# Binding a helix-and-loop surface on a polyhydroxyalkanoic acid system family protein

This site on a polyhydroxyalkanoic acid system family protein from Hyphomicrobiales mixes two kinds of chemistry. Its helices place leucine, isoleucine and valine beside charged side chains, and nearby loops add aromatic and polar groups. A binder has to cover nonpolar surface without stranding polar groups away from water.

Target sequence: MAQPIVVTVSHSLGAAEAQRRIARGLEKGKTELSAVFSAFEADWKANHADLRLVALHQQVTAGLDVFDDVVRVEVSLPWYLSALQDKIAGVLKRQSEKALQIGQG

Starting antibody Fv: VH: EVQLVESGGGLVQPGGSLRLSCATSGFTFSDYTMSWVRQPPGKALEWLGFIRNKANGYTTEYSASVKGRFSISRDNSQSILYLQMNTLRAEDSATYYCAREDIHLIALDYWGQGTSVTVSS VL: DIVMTQSPSSLAVSAGEKVTMSCKSSQSGLLAELILILLAWYQQKPGQSPKLLIYWTDTRYSGVPDRFTGSGSGTDFTLTINGVQAEDLAVYYCKQSLSLYTFGGGTKLELK

Here is the predicted structure of the unmutated complex.
């Protein structure tokens, strides 16, 4: 069974502002990825989003939860890609920080 | 032993057509995505397209350079990959390789020896 | 299409020297980071088919000697050969594996 990647990003924006920033980041990411991914879907339910991406041979799913002081990202990878877990987690953390506009100098 | 053997190359006039074959053995063919890659003499490798495995419905994708002119198909009962090349041009002259994709590596782990195609007026 | 640019186009070194060659992606942002995870290197010796050398940017394929090292940062990727040997005479190609595979133009390694 595949082990999910879990990334958390702390912030002090409050949930409403953090969610607005994450949503804008997802739209930019959807545009940026549209030329290489055959599907990119985000389905928001309150402070949670279910994401589905299809590229090459893989469907990748993710969940986003936006809280007052943290954004949590959970990504499911096929078991045979588990060796890439740390690299993918790093990308998710940097992209989330970029979307939230924190940690940039 | 994984083996990939291309055949069907030759001399063809511009505007002509040619079908290349890649006979495979030593693995369960239908489980693997397969690619075609070409190399003009003395030049770089160019990926042309792939045809996906059974789990992904045997769908195809092509590079912009050949889309609409080339088509990839597979005979899973005989374990043969095909490349149909139509409306051939001088710039299609190259050695053509078939290659197997390893889903774990996301890379082309086995390659054939290639078959030569020359398009000459 | 994602463009991969390799440099130099050729180089010549003496046996035993350290060689570094570069591959650069045309992408930025998220795409560049994803390419950074999935870059592959292939070796093509004279008269032979290409062979997989490095995958996932820095992982050696089975049977590849430990003198071959892959690395990457940002949009820049590097293949290093620590102590070049005569059998390393080849053209080296990088390939992005994110979408619709794209090879670089190649770096030809020659021995002086």
């Amino acid at each position: 069974m595949a082990q999910p990647i879990v990334v958390t990003v702390s912030h002090s924006l409050g949930a409403a502002e953090a969610q607005r920033r994450i949503a804008r980041g997802l739209e930019k990411g959807k545009t940026e990825l549209s030329a290489v991914f055959s599907a990119f879907e985000a389905d928001w339910k309150a402070n949670h989003a279910d994401l589905r991406l299809v590229a090459l041979h893989q469907q990748v799913t993710a969940g986003l939860d936006v809280f007052d002081d943290v954004v949590r990202v959970e990504v499911s990878l096929p078991w045979y890609l588990s060796a890439l877990q740390d690299k993918i987690a790093g990308v998710l953390k940097r992209q989330s920080e970029k979307a939230l506009q924190i940690g940039q100098g | 032993e994984v083996q990939l053997v291309e055949s069907g190359g030759g001399l063809v006039q511009p505007g002509g057509s040619l079908r290349l074959s890649c006979a495979t053995s030593g693995f369960t063919f239908s489980d693997y995505t397969m690619s075609w890659v070409r190399q003009p003499p003395g030049k770089a490798l160019e990926w042309l397209g792939f045809i996906r495995n059974k789990a992904n419905g045997y769908t195809t994708e092509y590079s912009a350079s050949v889309k609409g002119r080339f088509s990839i198909s597979r005979d899973n009962s005989q374990s043969i990959l095909y490349l149909q090349m139509n409306t051939l041009r001088a710039e299609d002259s190259a050695t053509y390789y078939c290659a197997r994709e390893d889903i774990h590596l996301i890379a082309l782990d086995y390659w054939g020896q290639g078959t030569s195609v020359t398009v000459s007026s | 299409d994602i463009v991969m640019t390799q440099s130099p186009s050729s180089l010549a070194v003496s046996a035993g020297e350290k060689v570094t060659m570069s591959c650069k992606s045309s992408q930025s942002g998220l795409l560049a980071e994803l390419i950074l995870i999935l870059l592959a290197w292939y070796q093509q010796k004279p008269g032979q088919s290409p062979k997989l050398l490095i995958y996932w940017t820095d992982t050696r394929y089975s049977g590849v000697p430990d003198r071959f090292t892959g690395s990457g940062s940002g949009t820049d990727f590097t293949l290093t050969i620590n102590g070049v040997q005569a059998e390393d005479l080849a053209v080296y190609y990088c390939k992005q594996s994110l979408s619709l595979y794209t090879f670089g133009g190649g770096t030809k390694l020659e021995l002086k």

All structures and binding effects here are model predictions, and experiments could disagree. Antibody residues carry H: for the heavy chain or L: for the light chain and are numbered sequentially along each. Target residues have no prefix. Each variant is compared with the parent, the best design so far, and its mutations carry forward only if it improves on that parent.

## CDR-L3 and neighboring loops

Variant 1 combines L:T57G and L:Y101P. The threonine has no persistent target contact, and the tyrosine only grazes H57. The pair is predicted to be beneficial and becomes part of the parent. Neither new residue holds a contact, and the backbone of L:W56 loses its hydrogen bond to K87. The contacts do not explain the gain, though glycine and proline may change the shapes these loops prefer.

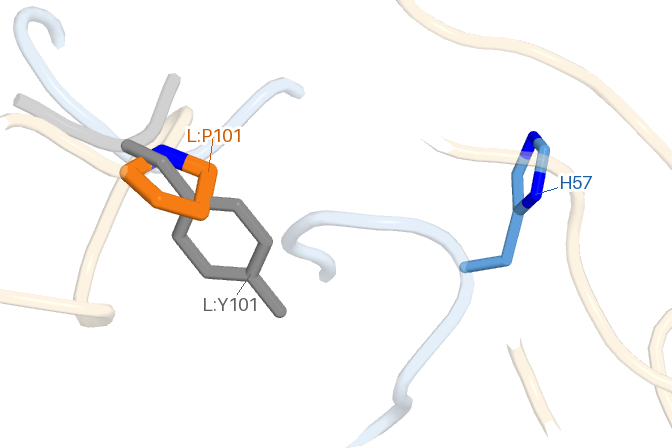
L:Y101P near target H57, with the old side chain in gray, the new one in orange and target residues in blue. Each close-up shows one of several predicted models, with close polar atoms joined by dashes; the text counts only contacts that most of the models share.

Variant 2 introduces L:L31P and L:L100P, replacing one leucine that lies against E32, L33 and V36 and another that rests on L56. The predicted effect is strongly deleterious. No reliable pose emerges, so the new contacts are unknown. The prolines may cost nonpolar packing, distort their loops, or both.

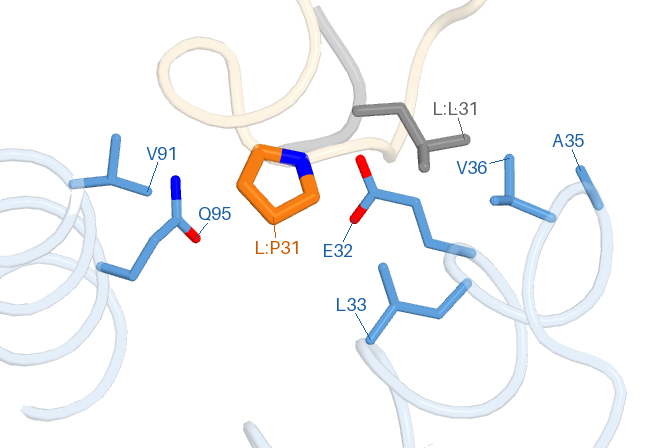
L:L31P laid onto the parent's pose, near target E32, L33 and V36.

In variant 3, H:H104S replaces a histidine that contacts W79 and Y80 and hydrogen-bonds to the Y80 backbone, while L:S99G removes a serine that skims V36 and L56. Together they are predicted to be beneficial, and both carry forward. H:S104 keeps both interactions with Y80 but leaves W79, L:G99 remains peripheral, and the L:L30 backbone loses a hydrogen bond to E32. Smaller residues may let the loops settle more easily, but neither mutation can be credited alone.

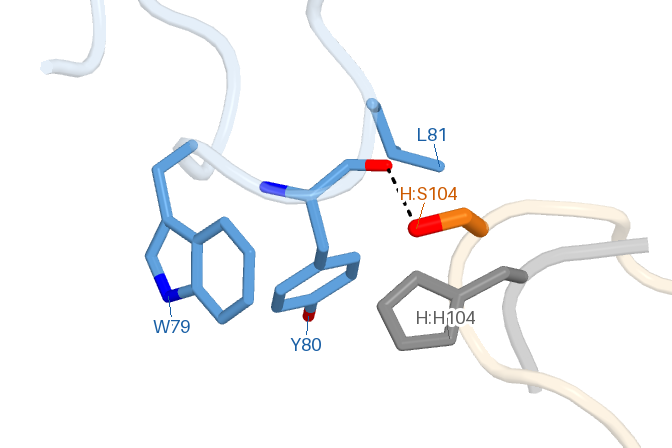
H:H104S beside target W79, Y80 and L81.

Variant 4 pairs L:D58P, at an aspartate salt-bridged to K87, with L:G99V, at the glycine bordering V36 and L56. This is predicted to be highly deleterious. The valine reaches V36, but the proline hardly meets K87. The H:S104 bond to Y80, the L:E33 bond to Q95 and the L:L31 contact with E32 also disappear. The lost polar interactions probably outweigh the added packing.

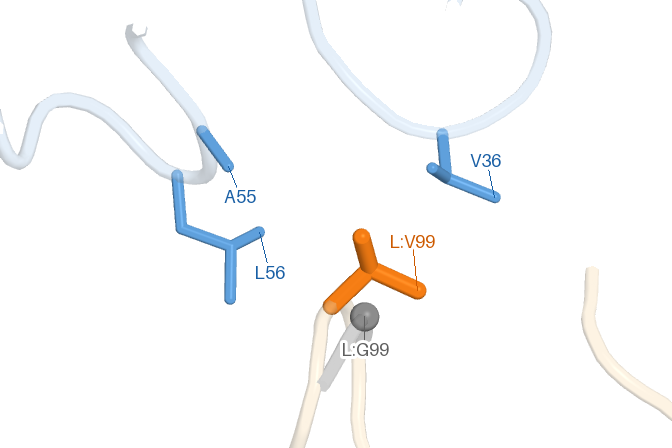
L:G99V with target V36, A55 and L56.

## The helical face and the Y80 loop

Variant 5 carries H:I106L and L:L34Y. The isoleucine sits against L81, and the leucine brushes L33 and V91. A strongly deleterious effect is predicted. H:L106 still meets L81, the tyrosine rests on V91, and the L:L30 backbone gains hydrogen bonds to E32 and Q95, although L:I2 leaves V36. These contacts offer no clear reason for so large a loss.

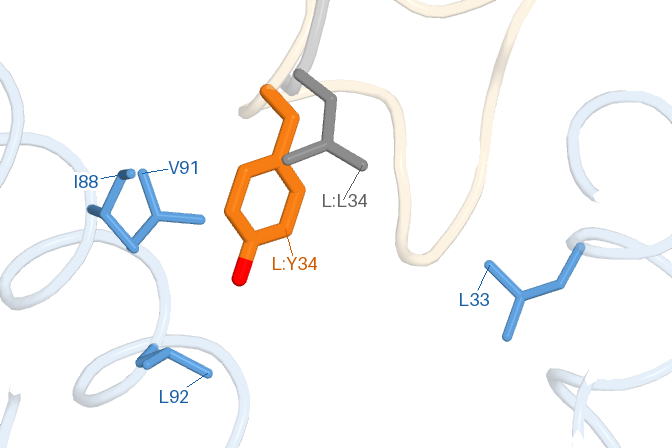
L:L34Y among target L33, I88, V91 and L92.

Variant 6 applies H:S104D to the serine bonded to the Y80 backbone and L:L30F to a leucine touching L33 and Q95. The combination is predicted to be severely deleterious. Phenylalanine keeps the same partners, but the pose shifts, the aspartate nearly loses Y80, and H:N56 no longer bonds to Q58. A carboxylate cannot donate a hydrogen bond as serine can, and the larger ring may also displace the binder.

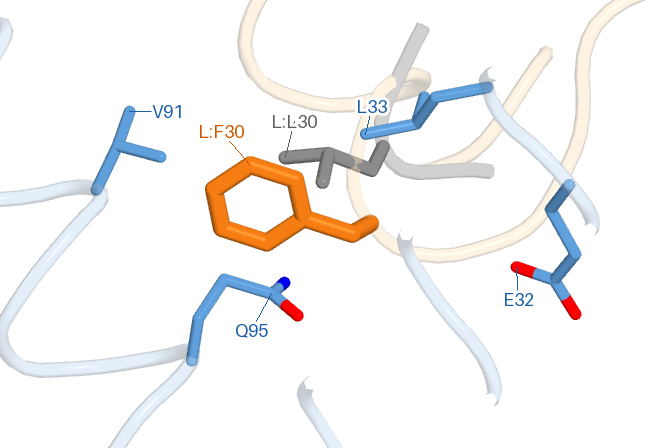
L:L30F near target E32, L33, V91 and Q95.

L:D58F and L:L100P make up variant 7, changing the salt-bridge partner of K87 and the leucine against L56. They are predicted to be strongly deleterious. Phenylalanine lies along K87 without balancing its charge, and proline retains little contact with L56. Both positions have now appeared in repeated predicted losses, which suggests that the charge pair, the leucine packing or both matter.

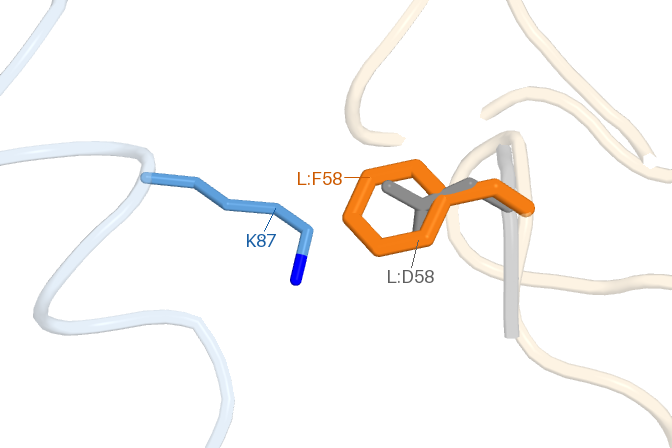
L:D58F beside target K87.

Variant 8 joins H:A107H, at an alanine with no lasting target contact, to L:L31P, at the leucine covering E32, L33 and V36. The prediction is deleterious. The histidine finds no stable partner, while the proline moves to V91 and Q95 in a shifted pose and L:L30 leaves L33. The proline may reshape CDR-L1, although an indirect effect of the histidine remains possible.

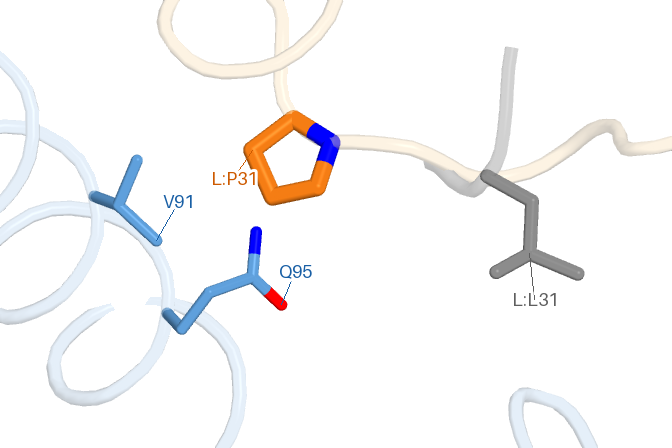
L:L31P near target V91 and Q95, with the parent laid onto the new pose.

Variant 9 exchanges isomers through H:I103L and L:L31I. The first position contacts Y80, and the second E32, L33 and V36. These swaps are predicted to be deleterious. Every partner is retained, so the contacts alone give no explanation. Moving a side-chain branch may spoil the close fit at either site.

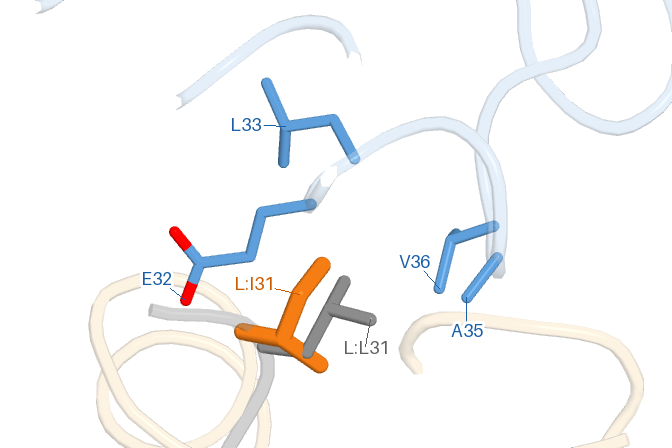
L:L31I against target E32, L33, A35 and V36.

In variant 10, H:S104F replaces the serine bonded to Y80, and L:L31Q replaces the leucine on E32, L33 and V36. The result is predicted to be deleterious. Phenylalanine meets W79 and Y80 without the backbone bond, while glutamine bonds to the E32 backbone and keeps L33 but loses V36. H:N56 and H:I106 also release Q58 and L81, respectively. The new interactions apparently do not repay these losses.

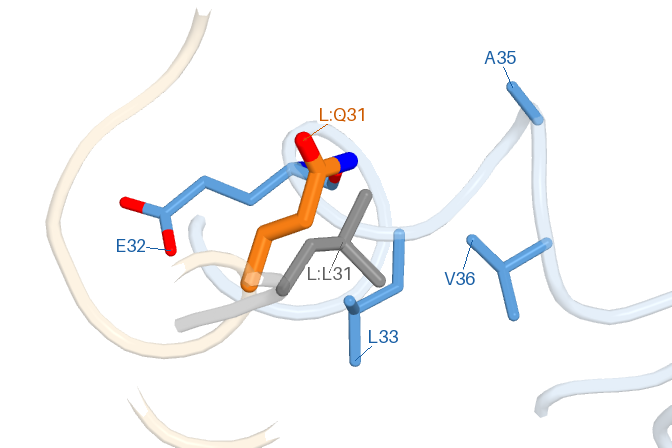
L:L31Q beside target E32, L33, A35 and V36.

Variant 11 introduces L:I37F, where isoleucine nestles among L84, K87 and I88, and L:L98Y, where leucine touches V36. A large deleterious effect is predicted. Tyrosine stays on V36, but phenylalanine trades I88 for V91, the pose moves, and the heavy chain loses hydrogen bonds to Q58 and Y80. The rings may be too bulky for the parent's orientation.

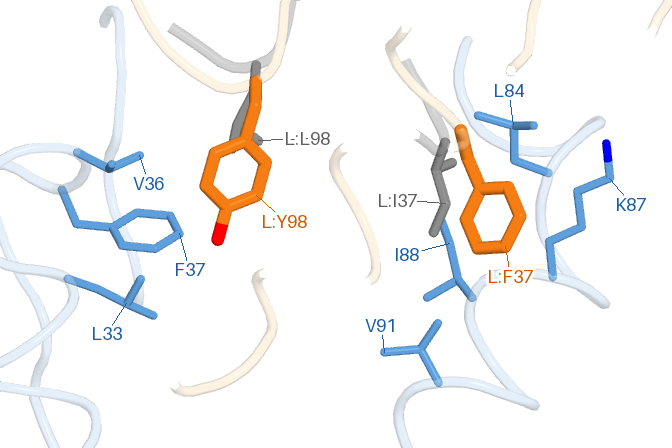
L:I37F and L:L98Y with target V36, L84, K87, I88 and V91.

## Polar contacts of CDR-H2 and CDR-L1

Variant 12 combines H:N56Y, at the asparagine bonded to Q58, with L:I37L, at the isoleucine against L84, K87 and I88. It is predicted to be deleterious. The tyrosine packs against Y80 and bonds to it instead of Q58, while H:S104 loses its own Y80 bond. The leucine no longer reaches L84. Either the rearranged hydrogen bonds or the reduced helix coverage could be responsible.

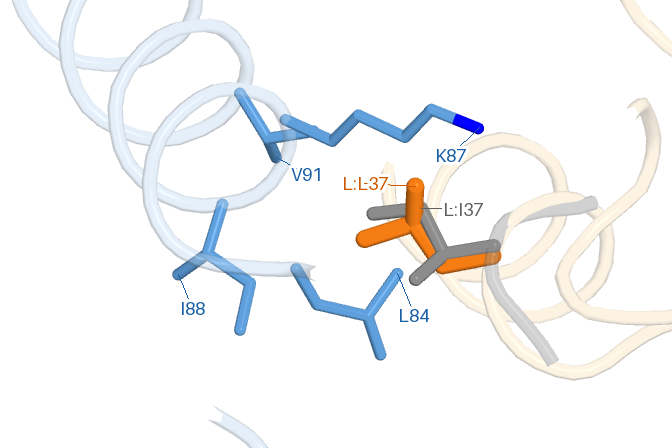
L:I37L near target L84, K87, I88 and V91.

Variant 13 shortens a side chain touching Y80 through H:I103V and adds L:E33W, at a glutamate that forms a salt bridge with R94 and a hydrogen bond with Q95. The predicted outcome is severely deleterious. Valine still contacts Y80, whereas tryptophan leans on R94 with neither polar interaction. Losing the glutamate is the likelier cause, though the smaller valine may contribute.

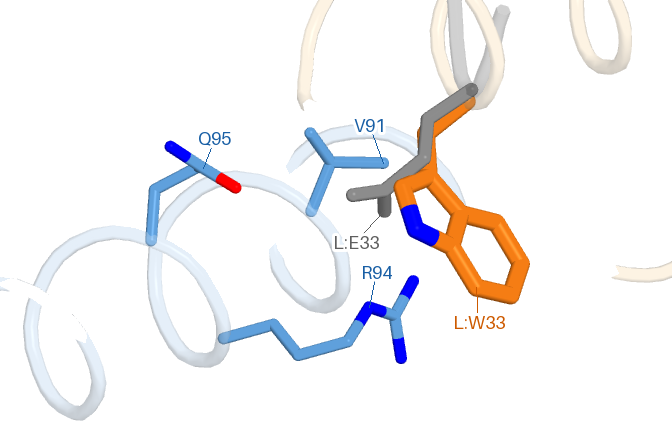
L:E33W beside target V91, R94 and Q95.

H:N56K and L:G99I form variant 14, replacing the asparagine bonded to Q58 and the glycine at the edge of V36 and L56. The pair is predicted to be deleterious. Lysine bonds to both Q58 and Y80, and isoleucine reaches V36. However, L:I2 loses V36, L:L31 loses E32, and H:R52 loses its bond to the L56 backbone. Like valine earlier, a branched residue at L:99 may crowd its neighbors.

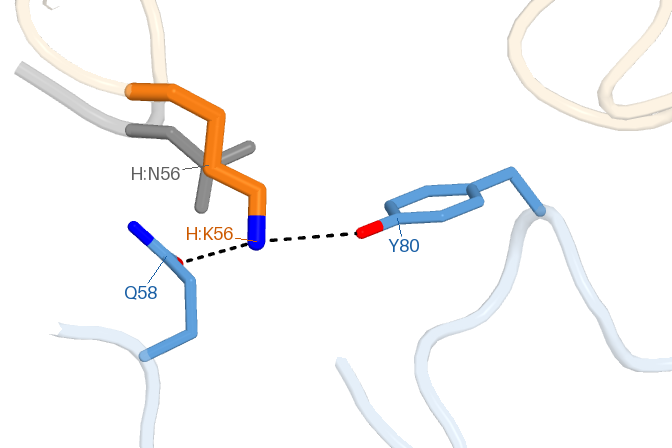
H:N56K with target Q58 and Y80.

Variant 15 changes adjacent leucines with L:L30N and L:L31W. The first contacts L33 and Q95, and the second E32, L33 and V36. This variant is predicted to be neutral, so the parent stays. The asparagine's backbone bonds to E32 and Q95, and the residue also touches K98. The tryptophan covers L33, V91 and Q95 and bonds through its backbone to E32. These gains seem to offset the lost packing, including that on V36.

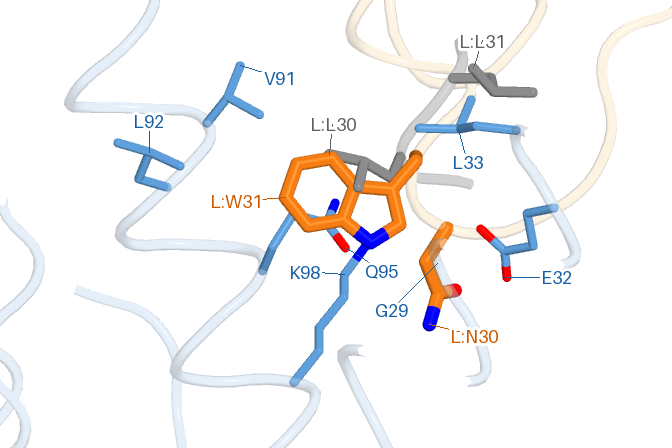
L:L30N and L:L31W near target E32, L33, V91, Q95 and K98, with the parent laid onto the new pose.

Variant 16 makes L:L30R at the leucine on L33 and Q95, and L:L98P at the leucine on V36. The mutations are predicted to be strongly deleterious. Proline keeps V36, but arginine ends up near the similarly charged K28, and a shift in pose rearranges the CDR-H2 contacts. Charge repulsion and a constrained CDR-L3 backbone are both plausible causes.

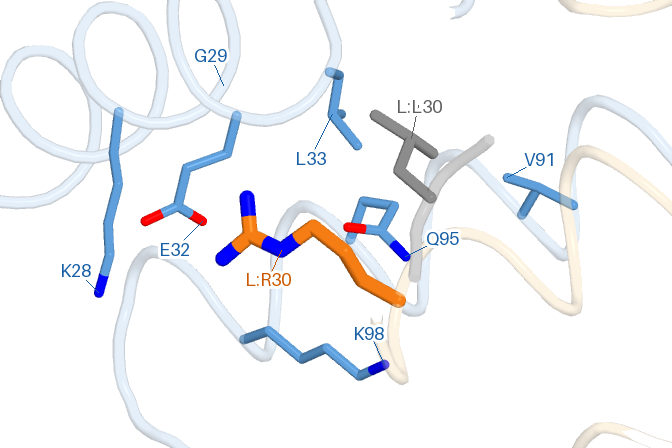
L:L30R near target K28, E32, L33 and Q95.

Variant 17 pairs H:R52Y with H:S104R. The original arginine bonds to the L56 backbone and lies against Q58, while the serine bonds to the Y80 backbone. The predicted effect is neutral, and neither mutation is kept. Tyrosine preserves the L56 bond and contacts H57. The new arginine lacks the Y80 bond but spans W79 and Y80, so packing may compensate.

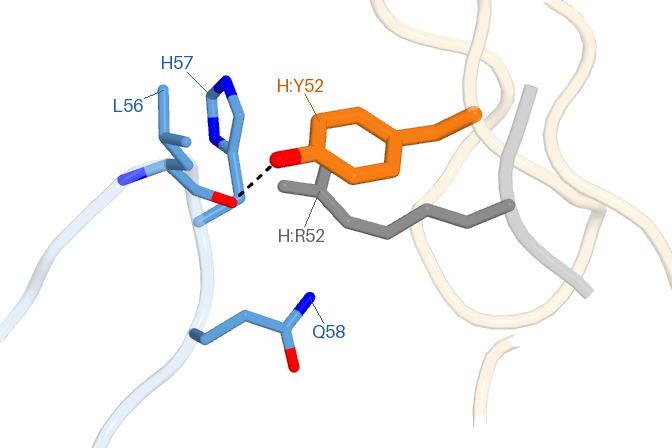
H:R52Y beside target L56, H57 and Q58.

In variant 18, H:R52W replaces the arginine that engages L56 and Q58, and L:E33K replaces the glutamate paired with R94 and Q95. Together they are predicted to be highly deleterious. Tryptophan only grazes L56, without the backbone bond. Lysine touches V91 and still bonds to Q95 but cannot form a salt bridge with R94. Either missing interaction could account for the decline.

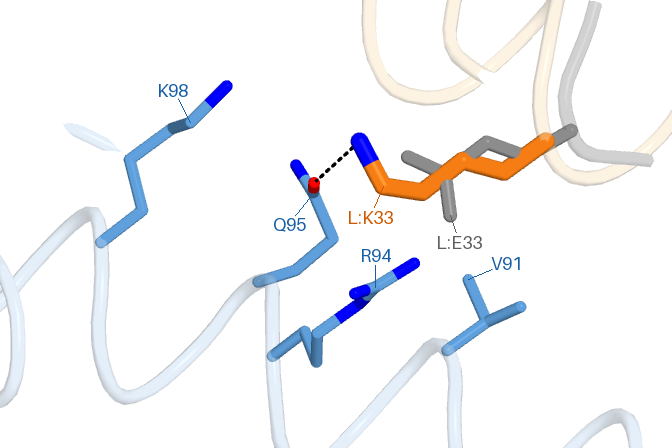
L:E33K among target V91, R94, Q95 and K98.

## The whole interface

The best design is variant 3, which carries H:H104S, L:T57G, L:S99G and L:Y101P. It is predicted to bind far better than the starting antibody, with moderate confidence in the modelled interface.

Final sequence: VH: EVQLVESGGGLVQPGGSLRLSCATSGFTFSDYTMSWVRQPPGKALEWLGFIRNKANGYTTEYSASVKGRFSISRDNSQSILYLQMNTLRAEDSATYYCAREDISLIALDYWGQGTSVTVSS VL: DIVMTQSPSSLAVSAGEKVTMSCKSSQSGLLAELILILLAWYQQKPGQSPKLLIYWGDTRYSGVPDRFTGSGSGTDFTLTINGVQAEDLAVYYCKQSLGLPTFGGGTKLELK

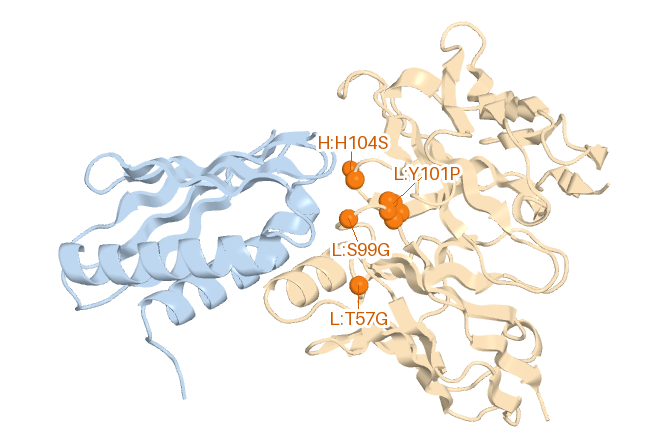
The final complex, with the target in pale blue, the binder in pale orange and side chains that differ from the start as orange spheres.

Because the mutations come in pairs, preferences at single positions are inferences. On the helical face, the predictions favor nonpolar packing flanked by acidic residues: L:I37 against L84, K87 and I88, L:D58 paired with K87, and L:E33 paired with R94 and Q95. Leucines at L:30 and L:31 cover the L33 region, although asparagine and tryptophan together do about as well. Leucines at L:98 and L:100 cover V36 and L56. L:W56 on the helix, L:I2 on V36 and H:E61 at L56 and H57 also make contact but remain untested.

In the heavy chain, the predictions favor isoleucines at H:103 and H:106 against Y80 and L81, asparagine at H:56 for Q58, and a residue at H:52 that can hydrogen-bond to the L56 backbone. Serine suits H:104, with arginine tolerated alongside H:R52Y. At the light chain's margin, they favor keeping glycine at L:57 and L:99 and proline at L:101.

The predictions disfavor removing either salt bridge, putting proline in place of the contacting leucines, placing positive charge near K28, and adding bulk at L:37 or L:99. A new contact is not enough in itself, since several variants gain one while giving up interactions elsewhere and are predicted to bind less well.